Q: How does a small protein grip a site on elongation factor Ts from Flavobacteriales that mixes exposed backbone, greasy side chains and charged groups?

A: It must replace the water hydrogen-bonded to a strand edge, cover nearby leucines and accommodate the surrounding lysines. The starting minibinder pairs its third strand with that edge and rests a helix on the target's sheet. All structures and outcomes here are computed, with nothing measured at the bench.

Q: The target is: MHAGNKLASLVSLSKKTPDSPEISKNISMQVAAMNPIALDKESVDKNTIDKETQIIKEQLIQEGKPEKIIENIAKGKLNKFFKDNTLINQNYIKESKISVKDYINSIDKELEIRNFSRLSLS

The starting binder is: MSDEDEVRIRVKFTLQGREFEIEASPDDDEDEPIVVAILVIDDDGEPYYIEFRVPLSAAQKVLDRIMEALRR

Predicted starting complex, target first:
């Protein structure tokens, strides 16, 4: 085994088009680089949402935030969690001012990501 | 019903100077092939990219076999 962080990602798309090789290459790089946990917010399992919410609220309590505002701050942090960790909502690494969904739609509005996977050696 | 009709997908490719011939069967014989991309990145950052058309479950088995081989 060679030392280092070898990494692979797999991306599958809803259809084959002249643009799909470029899109699949760019999205597979996105997956490798940004390690999303799910395709979209709806795909994040409830247990993960509950755990992340609990971590956020416990951290806010530890920081001494007033209980009155914790709920609103936690909602904002959870929204950021979804944005950062769901593939279609992540900032696209080659053009960070747009989302991955925006990138795909700019080329083909009917093309969808079906699945992705990421594996690393370490 | 036919027990001899198992679908087998054979993928031949070269990755990082190594030759691969991987045979995988999809989990469901009726799954349609889709465009699947696999990207491999080593520590030096040069991406190796392969694309094929196979059912998703077969592609996942190919990914697993690639990672197993790279571990060694």
């Amino acid at each position: 085994m060679h030392a280092g962080n070898k990494l692979a990602s797999l991306v599958s798309l809803s259809k084959k088009t002249p643009d799909s090789p470029e899109i699949s290459k760019n999205i597979s790089m996105q997956v490798a680089a940004m390690n999303p946990i799910a395709l979209d917010k709806e795909s994040v399992d409830k247990n993960t949402i509950d755990k992340e919410t609990q971590i956020i609220k416990e951290q806010l309590i530890q920081e001494g935030k007033p209980e009155k505002i914790i709920e609103n701050i936690a909602k904002g942090k959870l929204n950021k969690f979804f944005k950062d960790n769901t593939l279609i909502n992540q900032n696209y690494i080659k053009e960070s001012k747009i989302s991955v969904k925006d990138y795909i739609n700019s080329i083909d509005k009917e093309l969808e990501i079906r699945n992705f996977s990421r594996l690393s050696l370490s | 019903m036919s027990d001899e009709d198992e679908v087998r997908i054979r993928v031949k490719f070269t990755l990082q100077g190594r030759e691969f011939e991987i045979e995988a069967s999809p989990d469901d014989d009726e799954d349609e092939p889709i465009v699947v991309a696999i990207l491999v990145i080593d520590d030096d950052g040069e991406p190796y990219y392969i694309e094929f058309r196979v059912p998703l479950s077969a592609a996942q088995k190919v990914l697993d076999r690639i990672m197993e081989a790279l571990r060694r």

What happens to the binder with arginine in place of Ala37, tyrosine in place of Leu39 and serine in place of Asp64?

A: On the pairing strand, Ala37 touches target Ser24, and Leu39 target Ser28 and Met29; the helix's Asp64 grazes target Leu119. This step scores far below the start. No reliable binding geometry emerges, but arginine may be too bulky for position 37.

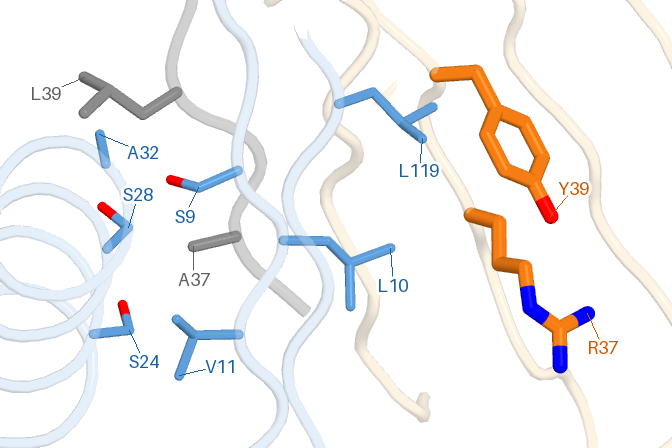
Binder Tyr39 and Arg37 are shown near target Ser24 and Ser28, with old side chains gray, new ones orange and target residues blue. Throughout, dashed lines are the polar contacts of just the one model drawn; some don't hold up in repeat predictions, and the text doesn't count them.

Q: And lysine in place of Leu39, valine in place of Ala59 and glutamate in place of Leu70?

A: Leu39 lies against target Ser28 and Met29, while helix residues Ala59 and Leu70 brush target Leu10 and Leu121, respectively. Binding is predicted to weaken sharply, with the placement uncertain. Burying a charge beside the methionine may contribute.

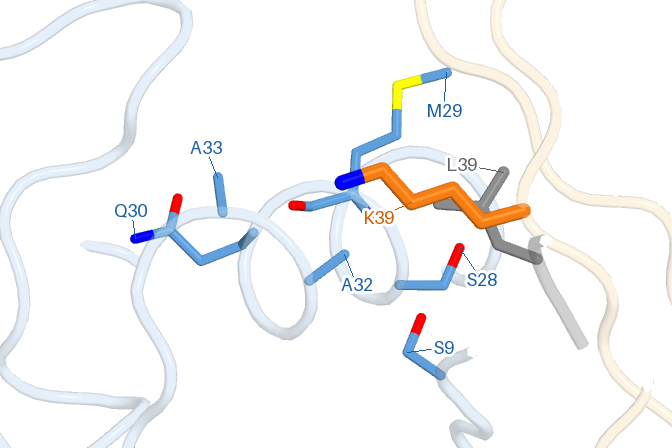
Lysine replaces binder Leu39 near target Ser28 and Met29.

Q: What about arginine in place of Ala59, tryptophan in place of Leu63 and methionine in place of Arg71?

A: Along the helix, Ala59 skims target Leu10, Leu63 covers target Leu10 and Leu119, and Arg71 meets target Leu121. The variant scores far lower. Its contacts are unresolved, though larger side chains could push the helix off the sheet.

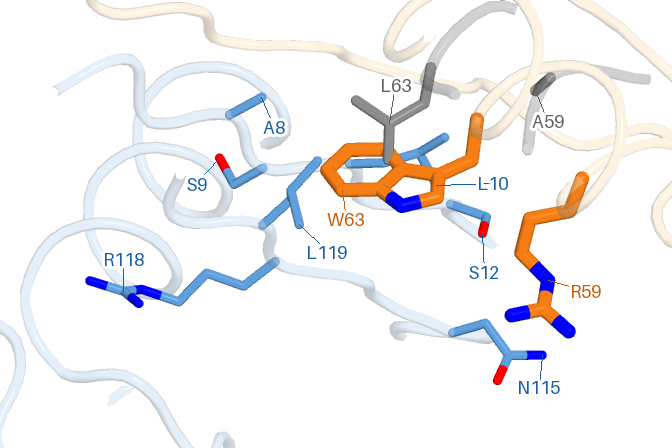
Binder replacements Trp63 and Arg59 appear with target Leu10 and Leu119.

Q: Glycine in place of Ala37?

A: Ala37 bonds to the backbone of target Val11 and touches target Ser24. Predicted binding is essentially unchanged, so alanine stays. Glycine keeps the hydrogen bond and loses the serine contact, which binder Tyr49 picks up, perhaps compensating.

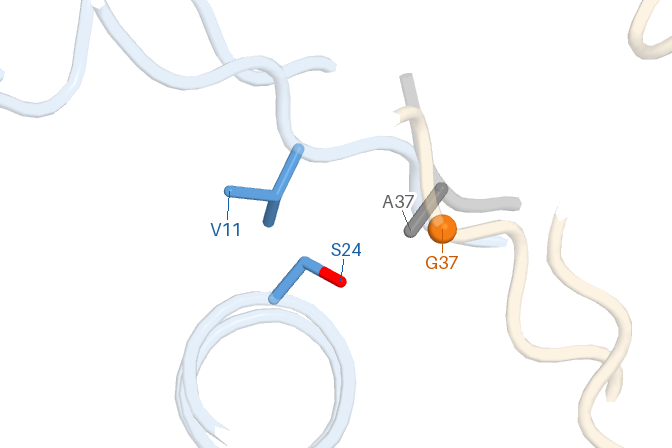
Glycine replaces binder Ala37 beside target Val11 and Ser24.

Q: Phenylalanine in place of Leu39?

A: Leu39 pairs with target Ser9 and leans on target Ser28 and Met29. The replacement is predicted to diminish binding. Without a dependable structure the cause is unclear; the ring may fit poorly in these surroundings.

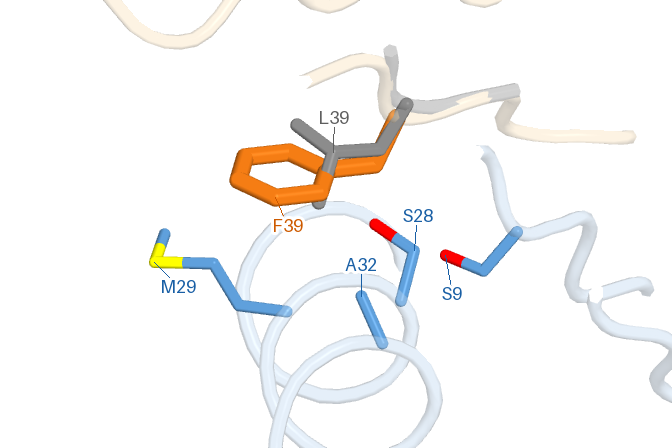
Phenylalanine replaces binder Leu39 near target Met29 and Ala32.

Q: How about methionine in place of Gln16, valine in place of Ile34 and arginine in place of Ile41?

A: Loop residue Gln16 grazes target Lys6; on the strand, Ile34 touches target Ser12 and Ile41 pairs with target Leu7. This scores below the start, with no clear placement. Arginine may suit that nonpolar neighborhood poorly.

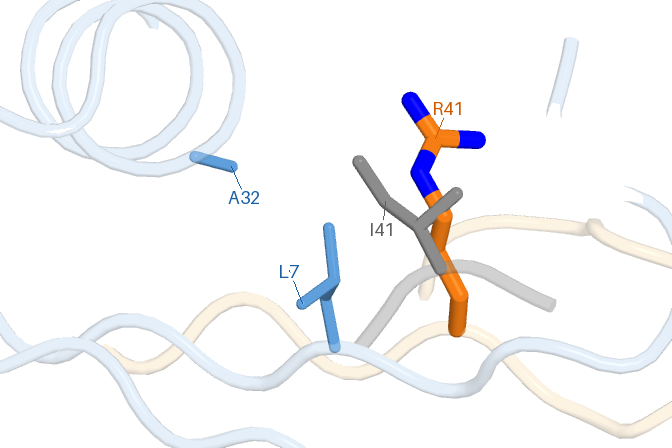
Arginine replaces binder Ile41 near target Leu7 and Ala32.

Q: Tyrosine in place of Ile34, glutamine in place of Asp43 and isoleucine in place of Leu63?

A: Ile34 meets target Ser12, loop residue Asp43 bonds to the backbone of target Gly4 and Asn5, and Leu63 covers target Leu10 and Leu119. The combination is predicted to weaken binding greatly. No trustworthy contacts remain to explain why.

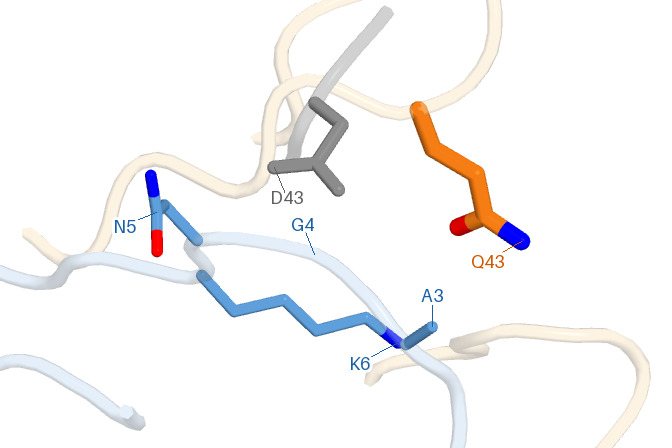
Glutamine replaces binder Asp43 near target Gly4 and Asn5.

Q: What of arginine in place of Val35, histidine in place of Leu70 and valine in place of Arg71?

A: Val35 pairs with target Leu13 and touches target Lys16; Arg71 and, faintly, Leu70 reach target Leu121. The result scores far below the start. The geometry is uncertain, but arginine could repel the lysine.

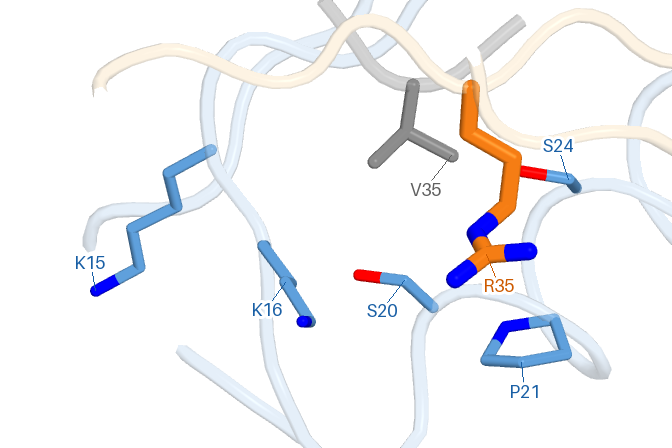
Arginine replaces binder Val35 near target Lys15 and Lys16.

Q: Alanine in place of Leu63?

A: Leu63 rests on target Leu10 and Leu119. Shortening it is predicted to diminish binding. The binder's position becomes doubtful, probably because a methyl group cannot cover that hydrophobic patch.

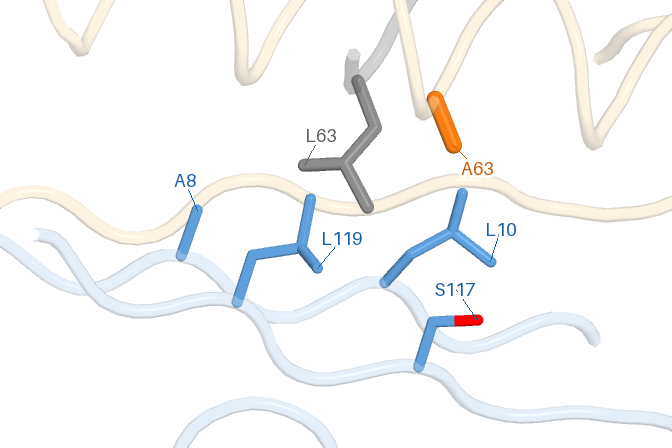
Alanine replaces binder Leu63 near target Leu10 and Leu119.

Q: And leucine in place of Ala37, lysine in place of Asp42 and isoleucine in place of Leu56?

A: Strand residues Ala37 and Asp42 touch target Ser24 and Lys6, respectively, and the helix's Leu56 meets target Asn115. Predicted binding weakens markedly, with no settled arrangement. Crowding at 37 and charge repulsion at 42 are both plausible.

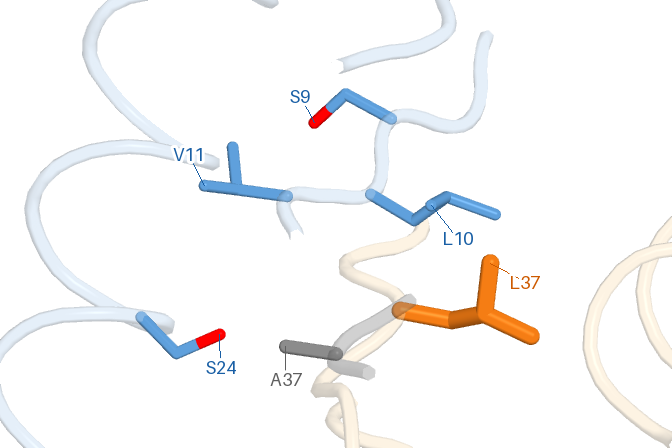
Leucine replaces binder Ala37 near target Val11 and Ser24.

Q: Aspartate in place of Ile41, threonine in place of Asp43 and methionine in place of Glu51?

A: Ile41 pairs with target Leu7, Asp43 bonds to target Gly4 and Asn5, and Glu51, on the fourth strand, touches target Pro21. This scores far below the start, which remains the current lead. Contacts are unreliable, though charge beside the leucine could be costly.

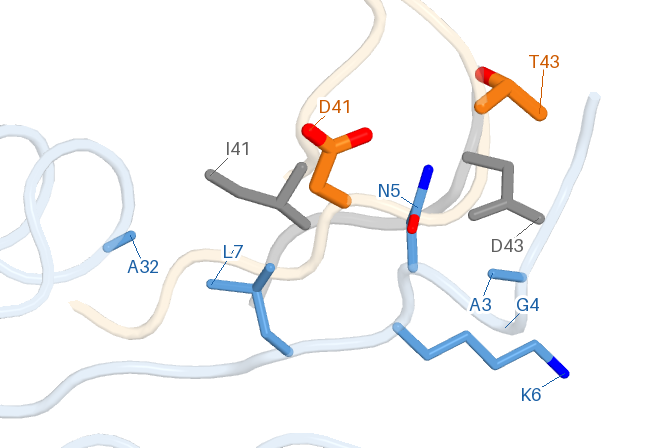
Binder replacements Asp41 and Thr43 appear with target Asn5 and Leu7.

Q: What about proline in place of Val35, phenylalanine in place of Leu39 and tyrosine in place of Glu51?

A: Val35 touches target Lys16, Leu39 target Ser28 and Met29, and Glu51 target Pro21. The step is predicted to boost binding, and all three carry forward. Pro35 keeps its backbone bond and adds packing against target Leu13 and Lys15. Phe39 extends to target Ala32, while Tyr51 hydrogen-bonds to target Ser20 and reaches target Ser24. Broader coverage probably outweighs hydrogen bonds lost at binder Asp43 and Tyr49. Since Phe39 alone scores lower, its companions either offset it or help it fit.

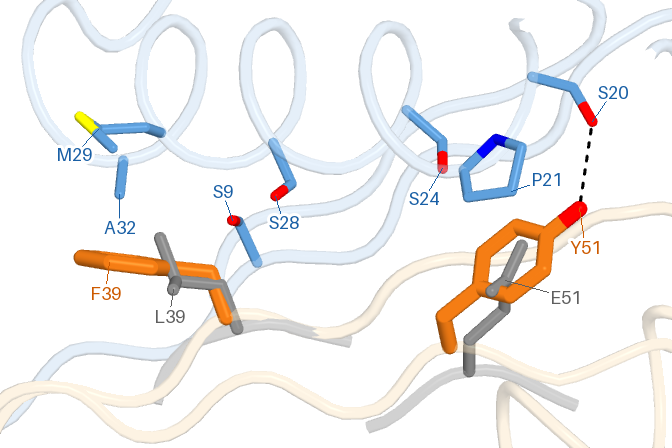
Binder replacements Phe39 and Tyr51 appear with target Ser20, Pro21, Met29 and Ala32.

Q: Alanine in place of Val36, with phenylalanine in place of both Tyr49 and Tyr51?

A: Val36, on the pairing strand, touches target Leu10 and Ser12. On the next strand, Tyr49 meets target Lys25 and Met29, and Tyr51 bonds to target Ser20. The variant scores below the current lead. Phe49 keeps its packing, but Ala36 loses the leucine and Phe51 the hydrogen bond; either loss might matter.

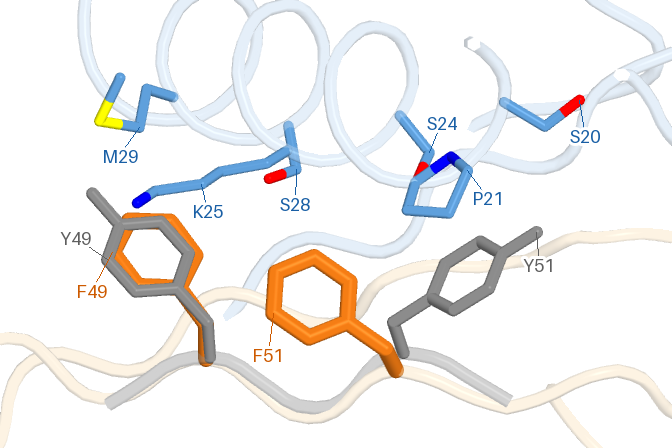
Phenylalanines replace binder Tyr49 and Tyr51 near target Ser20, Pro21 and Lys25.

Q: Serine in place of Tyr51, glutamate in place of Arg53 and methionine in place of Ala59?

A: Tyr51 covers target Ser20, Pro21 and Ser24, its strand neighbor Arg53 touches target Lys16, and Ala59 grazes target Leu10. Binding is predicted to diminish steeply. The complex is poorly defined; losing the ring is one possible cause.

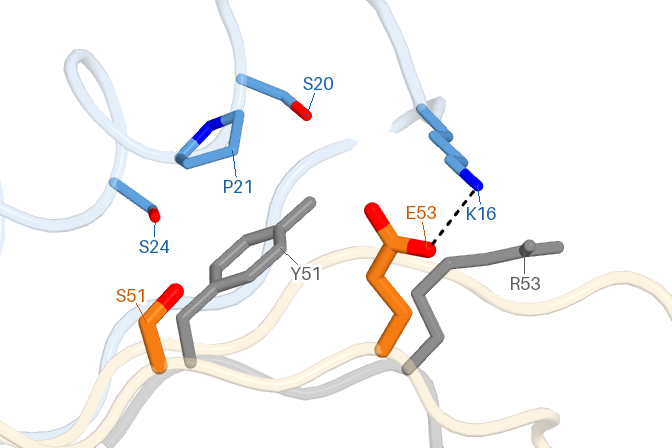
Binder replacements Ser51 and Glu53 appear with target Lys16 and Pro21.

Q: How about valine in place of Ile41, phenylalanine in place of Tyr51 and isoleucine in place of Leu70?

A: Ile41 lies against target Leu7, Tyr51 bonds to target Ser20, and Leu70's backbone bonds to target Lys6. This scores below the current lead. Ile70 adds contact with the lysine, but Val41 keeps only its backbone bond and Phe51 touches only target Ser24. Reduced packing is the likely cost.

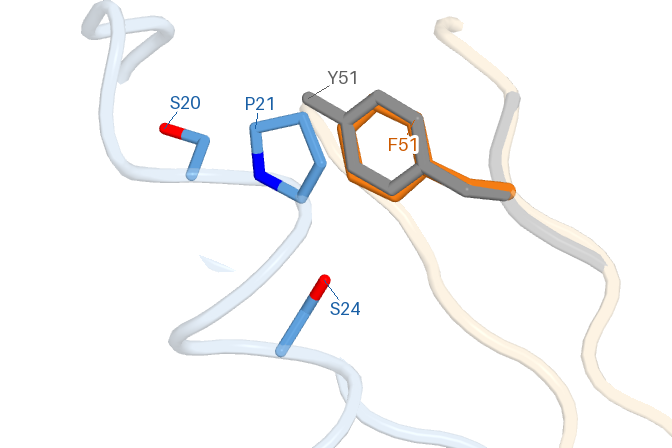
Phenylalanine replaces binder Tyr51 near target Ser20, Pro21 and Ser24.

Q: Alanine in place of Ile34, leucine in place of Tyr51 and lysine in place of Leu56?

A: Ile34 meets target Ser12, Tyr51 the target helix around Pro21, and Leu56 target Asn115. These replacements are predicted to weaken binding severely. No firm structure results, but surrendering nonpolar and aromatic packing together could explain it.

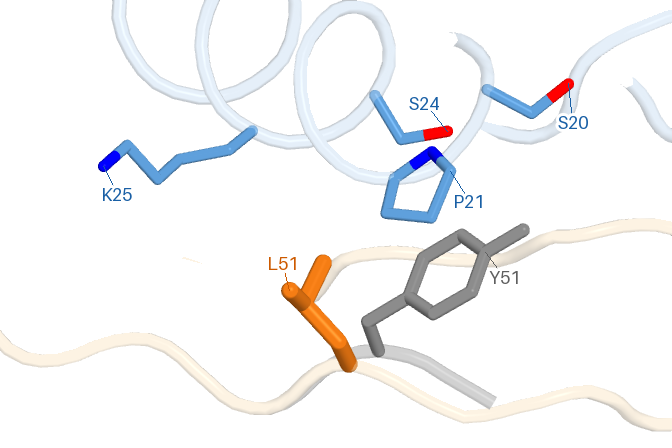
Leucine replaces binder Tyr51 near target Pro21 and Ser24.

Q: What does glycine in place of Ala37 do in the current lead?

A: Ala37 still pairs with target Val11 and touches target Ser24. Here the replacement is predicted to strengthen binding, and it is kept. The backbone bond persists, binder Pro35 reaches target Ser20, and binder Tyr49 gains packing against target Ser24 and a bond to target Lys25's backbone. Binder Tyr51 loses its hydrogen bond and its contact with target Ser24. Removing the methyl, neutral earlier, may now let the altered neighbors settle.

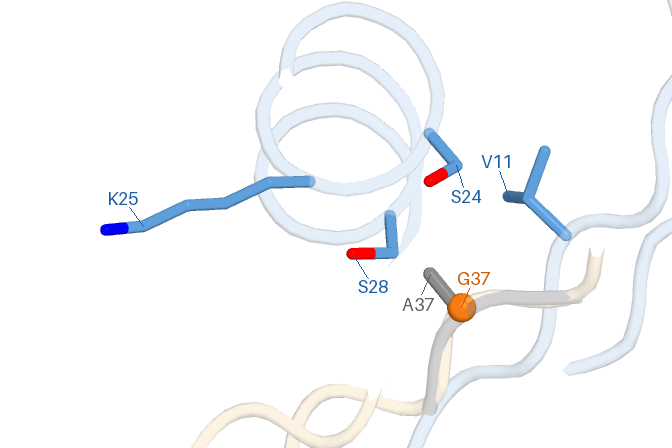
Glycine replaces binder Ala37 near target Val11, Ser24 and Lys25.

Q: And leucine in place of Ile9, glutamate in place of Asp43 and valine in place of Tyr48?

A: Strand residues Ile9 and Tyr48 make no lasting target contact, and Asp43 now only brushes target Ala3, Gly4 and Asn5. The variant scores above the current lead and succeeds it. Glu43 pairs backbone to backbone with target Asn5, binder Asp42 forms a salt bridge with target Lys6, and binder Leu63 reaches target Ser9. Longer strand pairing may help, though Leu9 and Val48, still without steady contacts, could act through the fold.

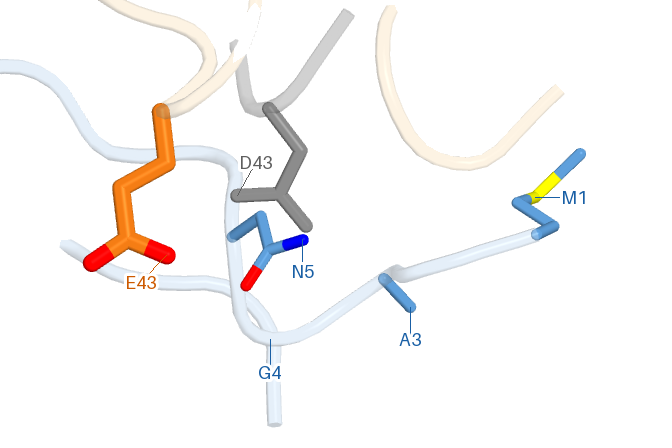
Glutamate replaces binder Asp43 near target Ala3, Gly4 and Asn5.

Q: Valine in place of Ile34, phenylalanine in place of Tyr49 and glutamate in place of Arg53?

A: Ile34 touches target Ser12 and Arg114, Tyr49 hydrogen-bonds to target Pro21, Ser24 and Lys25, and Arg53 meets target Lys16. This scores about level, so the current lead stands. Glu53 gains a salt bridge to that lysine, perhaps offset by looser packing at Val34, Phe49's missing hydrogen bonds and loss of binder Asp42's salt bridge.

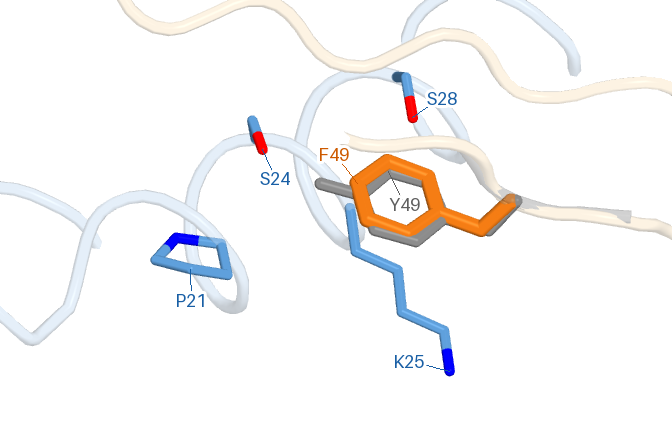
Phenylalanine replaces binder Tyr49 near target Pro21, Ser24 and Lys25.

Q: Which design comes out best overall?

A: The one carrying Leu9, Pro35, Gly37, Phe39, Glu43, Val48 and Tyr51. It scores far above the start, with a confidently predicted interface.

Its sequence is: MSDEDEVRLRVKFTLQGREFEIEASPDDDEDEPIPVGIFVIDEDGEPVYIYFRVPLSAAQKVLDRIMEALRR

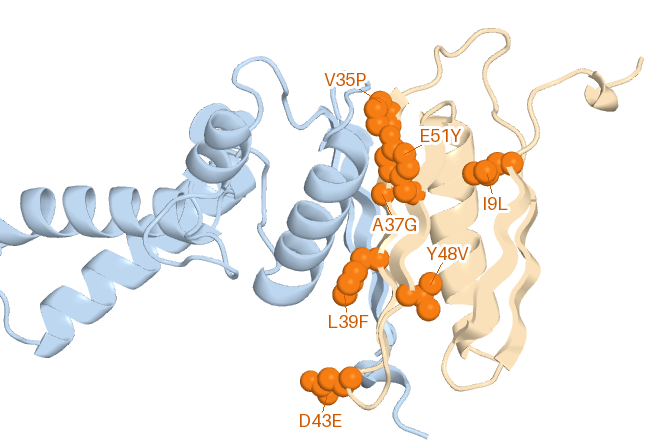
The final complex shows the target in pale blue and the binder in pale orange, with side chains changed from the start as orange spheres.

Q: What does this target want from a binder?

A: The predictions favor a strand whose positions 35, 37, 39, 41 and 43 pair with the backbone of target Leu13, Val11, Ser9, Leu7 and Asn5. They favor compact proline at 35, minimal bulk at 37 and hydrophobic residues at 39 and 41, with phenylalanine at 39 scoring well only alongside Pro35 and Tyr51. Binder tyrosines 49 and 51 cover the target's helix, and acidic Asp42 complements target Lys6. Binder Val36, Ile38, Leu63 and Met67 cover the greasy patch around target Leu10 and Leu119.

The predictions disfavor trimming binder Leu63 to alanine. Less certainly, because those replacements come in groups, they argue against bulk at 37, charge at 35, 39 or 41, and giving up the tyrosine at 51.